Client: How does an antibody grip a largely helical surface where greasy side chains lie among serines and charged groups?

My target is a ferritin/DPS domain-containing protein: MLEQKLEEILEWLLILSLATKENHWNLRGKEFFYLHEKLDEFHEDITEYADTVAERARAREMYLAPKVSYEFSGESVSYLQVVSGIKSSLESLTMVLSGAIFNITDDLATQDVLIEIKRGVDKWLWMFTESAR

The starting antibody Fv is: VH: QVQLVQSGAEVKKPGASVKVSCKAFGYIFIDYSIHWVRQAPGQGLEWVGWIHPFIGRTNYAQKFQGRVTMTRDTSISTAYMELSRLRSDDTAVYYCARLAYEEFRLDIWGQGTMVTVSS VL: DIQMTQSPSSVSASVGDRVTIACRASESIGNYLNWYQQRPGKAPQLLIYAASNLASGVPSRFSGSGSGTDFTLTINSLQPEDFATYYCQQSLDSTFTFGGGTKLEIK

Predicted complex (target, then binder):
Amino acid sequence: MLEQKLEEILEWLLILSLATKENHWNLRGKEFFYLHEKLDEFHEDITEYADTVAERARAREMYLAPKVSYEFSGESVSYLQVVSGIKSSLESLTMVLSGAIFNITDDLATQDVLIEIKRGVDKWLWMFTESAR
Amino acid sequence: QVQLVQSGAEVKKPGASVKVSCKAFGYIFIDYSIHWVRQAPGQGLEWVGWIHPFIGRTNYAQKFQGRVTMTRDTSISTAYMELSRLRSDDTAVYYCARLAYEEFRLDIWGQGTMVTVSS
Amino acid sequence: DIQMTQSPSSVSASVGDRVTIACRASESIGNYLNWYQQRPGKAPQLLIYAASNLASGVPSRFSGSGSGTDFTLTINSLQPEDFATYYCQQSLDSTFTFGGGTKLEIK
Repeated sequence: MLEQKLEEILEWLLILSLATKENHWNLRGKEFFYLHEKLDEFHEDITEYADTVAERARAREMYLAPKVSYEFSGESVSYLQVVSGIKSSLESLTMVLSGAIFNITDDLATQDVLIEIKRGVDKWLWMFTESAR
Repeated sequence: QVQLVQSGAEVKKPGASVKVSCKAFGYIFIDYSIHWVRQAPGQGLEWVGWIHPFIGRTNYAQKFQGRVTMTRDTSISTAYMELSRLRSDDTAVYYCARLAYEEFRLDIWGQGTMVTVSS
Repeated sequence: DIQMTQSPSSVSASVGDRVTIACRASESIGNYLNWYQQRPGKAPQLLIYAASNLASGVPSRFSGSGSGTDFTLTINSLQPEDFATYYCQQSLDSTFTFGGGTKLEIK
């Protein structure tokens, strides 16, 4: 169902935004200046993707009710922990997007919105994948 | 070697809870989601849910909503599944399995944990 | 949820036989379908992923085909170790669902 698919995507984006901010705050190590700034750029993009999904749903007269739960660790994180964790989260998100795009064949406007988001997600996945090497 | 090692068999009474553990070896735990699948005696495989160990996001089959909780402790590379308000039809072997993201396949499975619910 | 229907529920065959097992999805899943083999008393093992790709170490006598809603697993020239239960699983939806299984027994 379209509403459930959009809710799942929105939940991923919102939870990832919280995790990204925590990692942005709690990052330590010699890569701090570089990754600290990149995490804020990443957070800005995924927040925009979340807004786009929610507003597309509203254009379709849907009210998404994502269930967002995230437990903050309260601990410092290393460069590798951050890039590996975000990489694996993006792998999950891009596959959820692929499944939704595949299933939404009778609403080309929504499909197009999700394709645009997937291009952005895949670009960040590439960036974090290379950073995890 | 890459493997998932589960906690031992459990015998429980109806109404109790059970918590099964799944410890990962030989790979980076936060790189892979952990799925839970159960199999009642003589029956097929039934998906219970998954947890993404980095961000802690979970997804449960509708049948188990409200009774199952999946958690993890990344410091010891261990995932947990807790099932509450147990019934006799919860008697099953419970497996954990790792998701390989290419083509969403469960490529490494734990040995299984038998949970028996009897009065 | 995407429903997965396997047929037959069981099949009797002899060593050397060719066997086919069918799996049908309630809606199109593209090629997002996996097959697992489970020997008695053992955990399932991945056999085929993305409808047609053999998992590492799987003999070439196994093959998978299909896309959309209809999929088949074929075993050519059955061996004694192939007597097991086989499950299909859709991997398109994040809520994963399995077929009911097909038990392959010695005739």

Consultant: It has to cover nonpolar surface without stranding polar groups away from water. Every structure and outcome here is computed, with no assay behind it. H: and L: mark the antibody's heavy and light chains, each numbered sequentially, and unprefixed residues belong to the target.

Client: Is D to S at position H:31 likely to hurt the interaction?

Consultant: No, it is predicted to help, and becomes the running best. Both residues only graze S84, S88 and E91 from CDR-H1, so the benefit may come from removing a negative charge near E91. Elsewhere, H:I28 reaches L80, H:H52 gains a hydrogen bond to the S89 backbone, and H:Y101 trades S92 for T94.

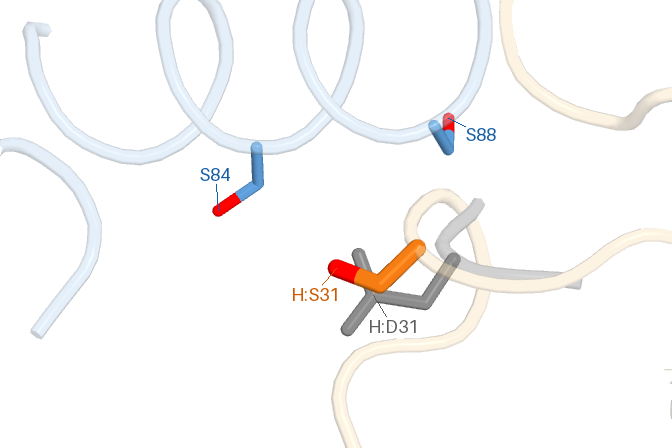
D to S at position H:31 near S84 and S88, with the old side chain gray, the new one orange and target residues blue. Each close-up shows one of several predicted models, with close polar atoms joined by dashes; some don't hold up in repeat predictions, and the text doesn't count them.

Client: Assume I to V at position H:30 and I to L at position H:55 are introduced. Does predicted binding drop?

Consultant: No, it is predicted to rise, and both swaps carry forward. H:V30 rests against S84 and G85 instead of Q81 and S84, keeping its backbone hydrogen bond to S88. In CDR-H2, H:L55 retains W12 and I15 while exchanging Y70 for L16 and S89. The chemistry stays nonpolar, suggesting a better fit of shape, though this trial cannot divide the credit.

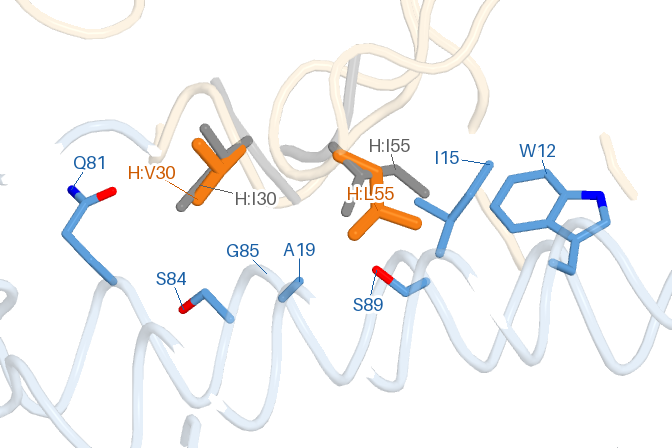
I to V at position H:30 and I to L at position H:55, with W12, I15, S84, G85 and S89.

Client: Does S to Q at position H:31, with W to V at position H:50, favour binding or disfavour it?

Consultant: The prediction disfavours it. H:Q31 settles against S84, but the small H:V50 loses the tryptophan's contact with W12, and H:H52 lets go of S88. New contacts, including a salt bridge from L:D93 to K5, apparently cannot compensate. Either swap could be responsible.

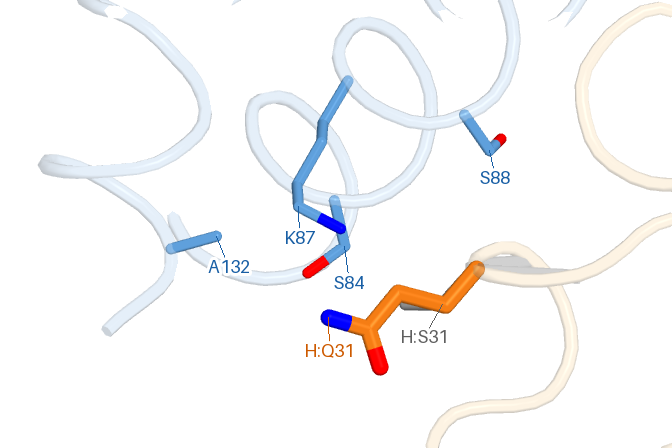
S to Q at position H:31, with S84, K87 and S88.

Client: Tell me what H to N at position H:52 does to affinity.

Consultant: Predicted affinity is about unchanged, so histidine stays. This CDR-H2 histidine lies against W12, S88 and S89 and hydrogen-bonds to both serines. Asparagine keeps W12 and bonds to S88, S89 and S92, so its polar amide may make up for reduced packing.

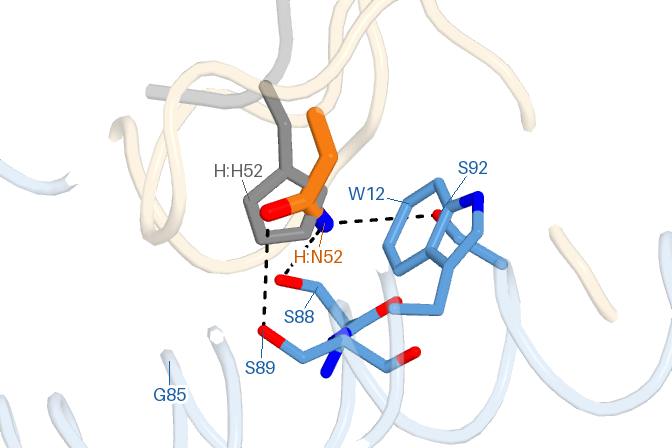
H to N at position H:52, with W12, S88, S89 and S92.

Client: Is F to T at position H:54, with S to E at position L:28, likely to be harmful?

Consultant: Yes, the predicted harm is large. H:F54, in CDR-H2, spans V82, G85 and I86, whereas threonine reaches only G85, and H:L55 loses L16. In CDR-L1, L:E28 meets F102, which serine only brushes. Losing the ring is a plausible cause, but the swaps are not separated here.

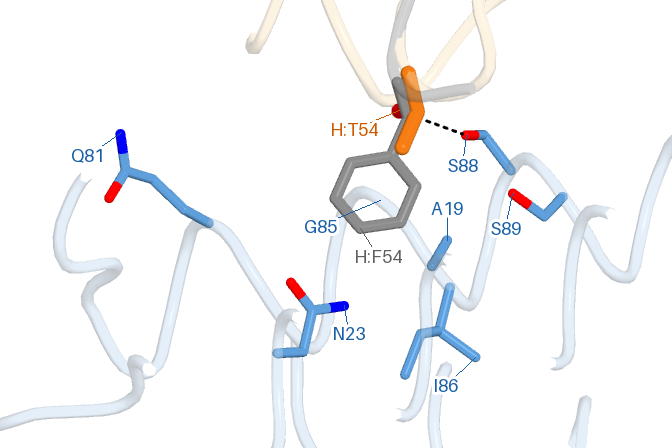
F to T at position H:54, with G85, I86 and S89.

Client: Is the variant with S to D at position L:94 worse at binding than the running best?

Consultant: No, they are predicted to be comparable, and serine stays. Its hydrogen bond from CDR-L3 to E8 gives way to two neighbouring negative charges, while L:F96 gains contact with M95. The contacts do not clearly explain why that repulsion is tolerated.

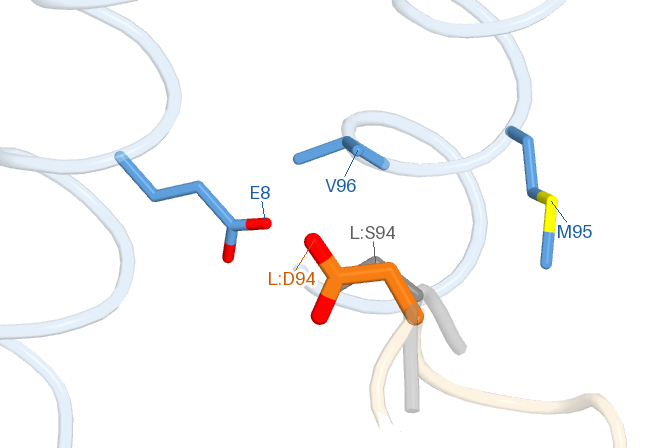
S to D at position L:94, with E8, M95 and V96.

Client: Would E to K at position L:27 hurt the interaction?

Consultant: No, the modelled interaction stays about the same, and the swap is not kept. This CDR-L1 glutamate skims N103, while lysine hydrogen-bonds to it, and L:D93 gains a salt bridge with K5. Such polar contacts may merely replace equally good ones with water.

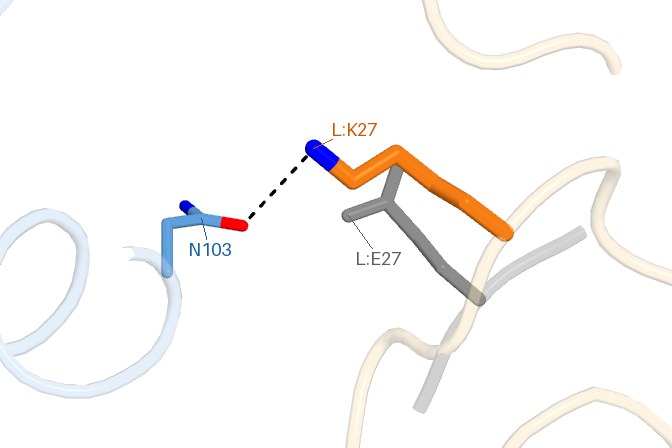
E to K at position L:27, with N103.

Client: Suppose Y to I at position H:32 comes with L to F at position H:55. Is binding predicted to drop?

Consultant: Yes, it is predicted to drop sharply. Beforehand, H:Y32 hardly meets S88, while H:L55 nestles among W12, I15, L16 and S89. The variant cannot be placed reliably on the target, so its contacts are unknown. Phenylalanine might crowd that space, or losing tyrosine might disturb CDR-H1, but both ideas are conjecture.

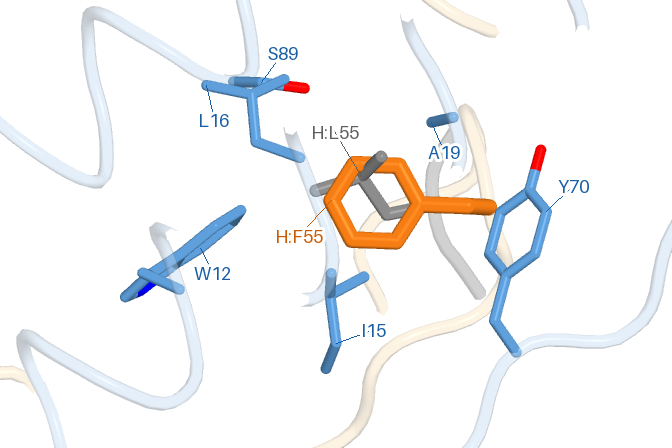
L to F at position H:55, with W12, I15, L16 and S89.

Client: Does F to I at position H:54 favour binding or disfavour it?

Consultant: It strongly disfavours predicted binding. Isoleucine keeps G85 but misses V82 and I86, while H:V30 loses G85 and H:L55 loses L16. Being greasy seems insufficient. Glycine leaves a helix's backbone exposed, and a flat ring can probably lie across it to reach the residues beyond.

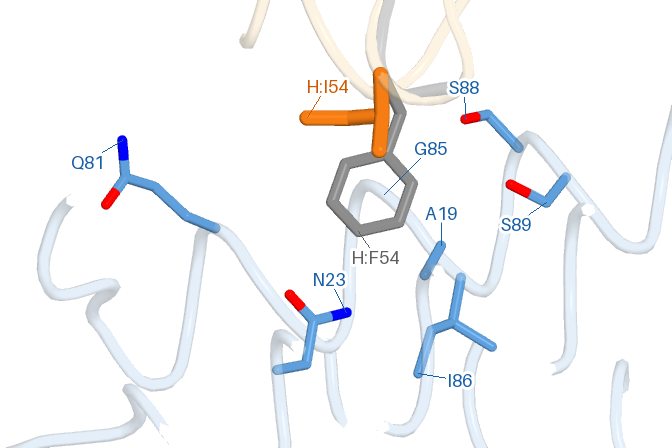
F to I at position H:54, with G85, I86 and S89.

Client: What does N to S at position L:53 do to affinity?

Consultant: It leaves computed affinity about level, so the running best stands. Neither residue makes a lasting target contact from this CDR-L2 position, which probably explains the indifference.

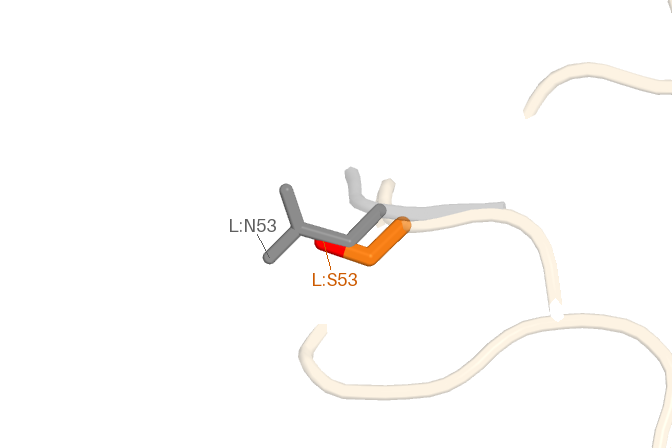
N to S at position L:53, with no target residue near enough to draw.

Client: Is F to N at position H:54 likely to harm binding?

Consultant: Yes, it is expected to be very harmful. Asparagine touches G85 and hydrogen-bonds to its backbone and to S89, but gives up V82 and I86. An amide must shed water to form those bonds, and they apparently cannot replace the ring's nonpolar coverage.

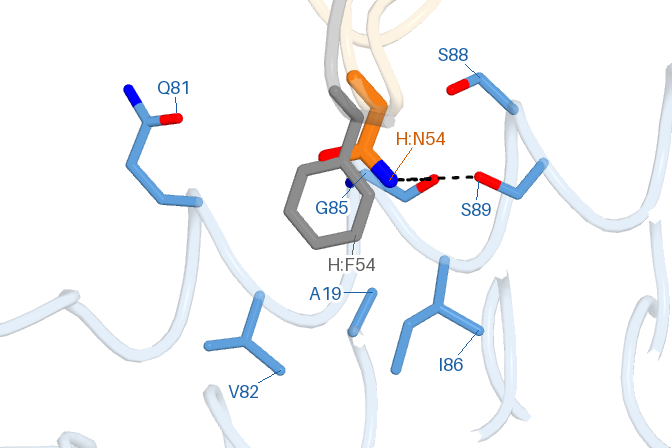
F to N at position H:54, with V82, G85, I86 and S89.

Client: Is the variant with Y to R at position H:101 worse than the running best?

Consultant: Yes, its predicted binding is worse. This CDR-H3 tyrosine leans on E91, T94 and L125. Arginine retains only E91 and brings its positive charge near K87, so lost packing and repulsion may both contribute.

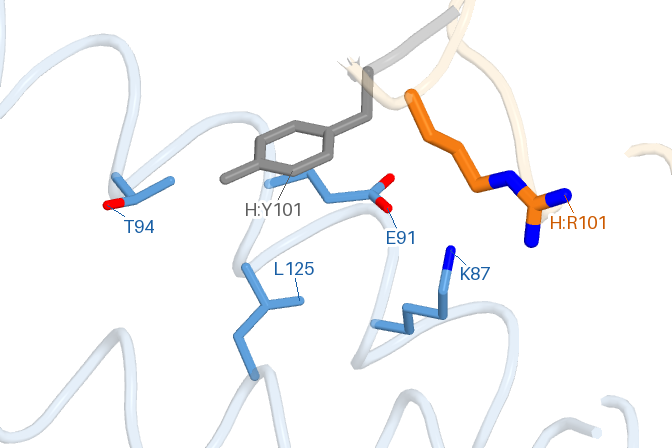
Y to R at position H:101, with K87, E91, T94 and L125.

Client: Would L to I at position H:55, together with Y to R at position H:101, hurt the interaction?

Consultant: Yes, it is predicted to hurt badly. H:I55 holds W12 and I15 but trades L16 and S89 for Y70. H:R101 now forms a salt bridge with E91, yet still lacks T94 and L125. The loss exceeds that from arginine alone, suggesting that leucine's branching fits better than isoleucine's, at least in this background.

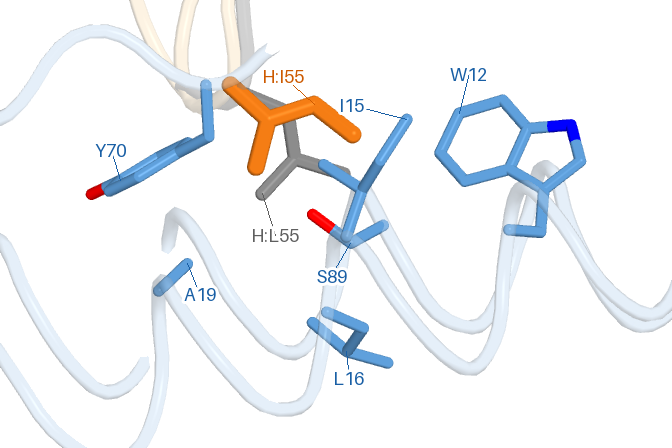
L to I at position H:55, with W12, I15, L16, Y70 and S89.

Client: Assume V to N at position H:30 and F to T at position H:54 are introduced. Does predicted binding fall?

Consultant: Yes, the predicted fall is steep. H:N30 keeps the backbone hydrogen bond to S88 but loses valine's packing against S84 and G85. H:T54 again reaches only G85, and H:L55 loses L16. This matches the other replacements of H:F54, leaving the effect of H:N30 itself uncertain.

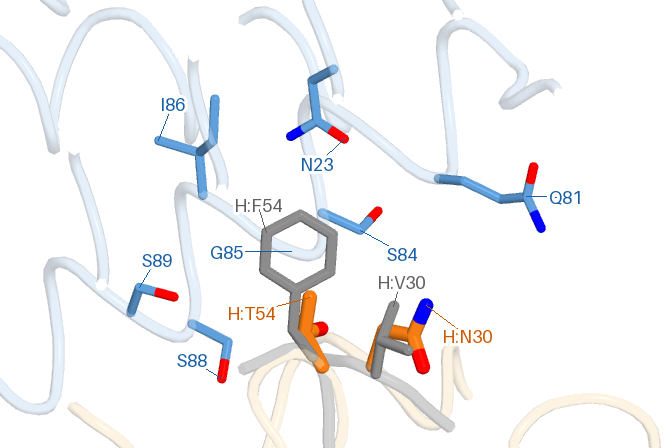
V to N at position H:30 and F to T at position H:54, with S84, G85, I86 and S88.

Client: Does H to Y at position H:52 favour binding or disfavour it?

Consultant: The prediction heavily disfavours it. Tyrosine preserves histidine's contacts with W12, S88 and S89 and adds S92, while H:V30 loses S84. That hardly explains the result, since the tolerated asparagine at H:52 also costs the S84 contact. The larger ring may strain the fit.

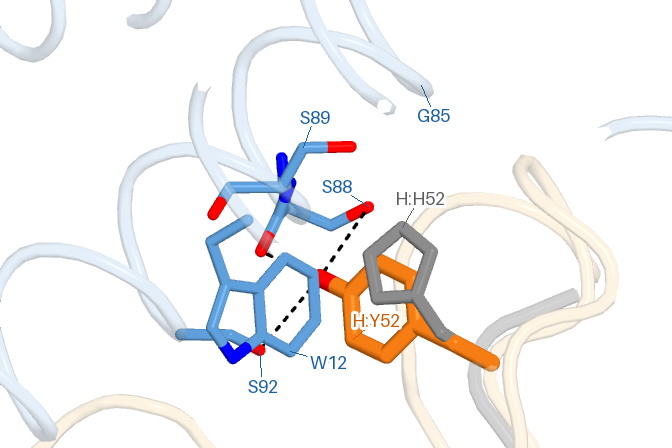
H to Y at position H:52, with W12, S88, S89 and S92.

Client: Which design comes out best overall?

Consultant: The one combining D to S at position H:31, I to V at position H:30 and I to L at position H:55. It is predicted to bind far better than the start, with a confidently modelled interface.

Its sequence is: VH: QVQLVQSGAEVKKPGASVKVSCKAFGYIFVSYSIHWVRQAPGQGLEWVGWIHPFLGRTNYAQKFQGRVTMTRDTSISTAYMELSRLRSDDTAVYYCARLAYEEFRLDIWGQGTMVTVSS VL: DIQMTQSPSSVSASVGDRVTIACRASESIGNYLNWYQQRPGKAPQLLIYAASNLASGVPSRFSGSGSGTDFTLTINSLQPEDFATYYCQQSLDSTFTFGGGTKLEIK

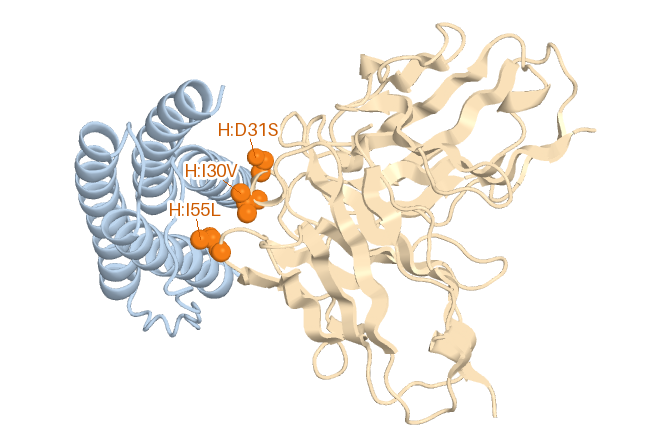
The whole final complex, with the target pale blue, the binder pale orange and the side chains changed from the start as orange spheres.

Client: What does this target want from a binder?

Consultant: The predictions favour closely fitted heavy-chain packing, centred on CDR-H2. That means a flat aromatic ring at H:54 across V82, G85 and I86, and leucine at H:55 against W12, I15 and L16. At H:52, they favour a compact hydrogen-bonding residue, histidine or asparagine, beside S88 and S89.

Around that core, they prefer serine to aspartate at H:31 and tyrosine to arginine at H:101. H:V30 and H:W50 look worth keeping, though neither is changed alone. H:R57 pairs with E11 and H:F104 covers M95, but their importance is untested. The single light-chain swaps make little difference.

The predictions argue against replacing the H:54 ring with a smaller side chain, whether greasy or polar, and against enlarging H:52 to tyrosine. On this surface, they do not favour trading well-fitted nonpolar packing for an extra hydrogen bond or salt bridge.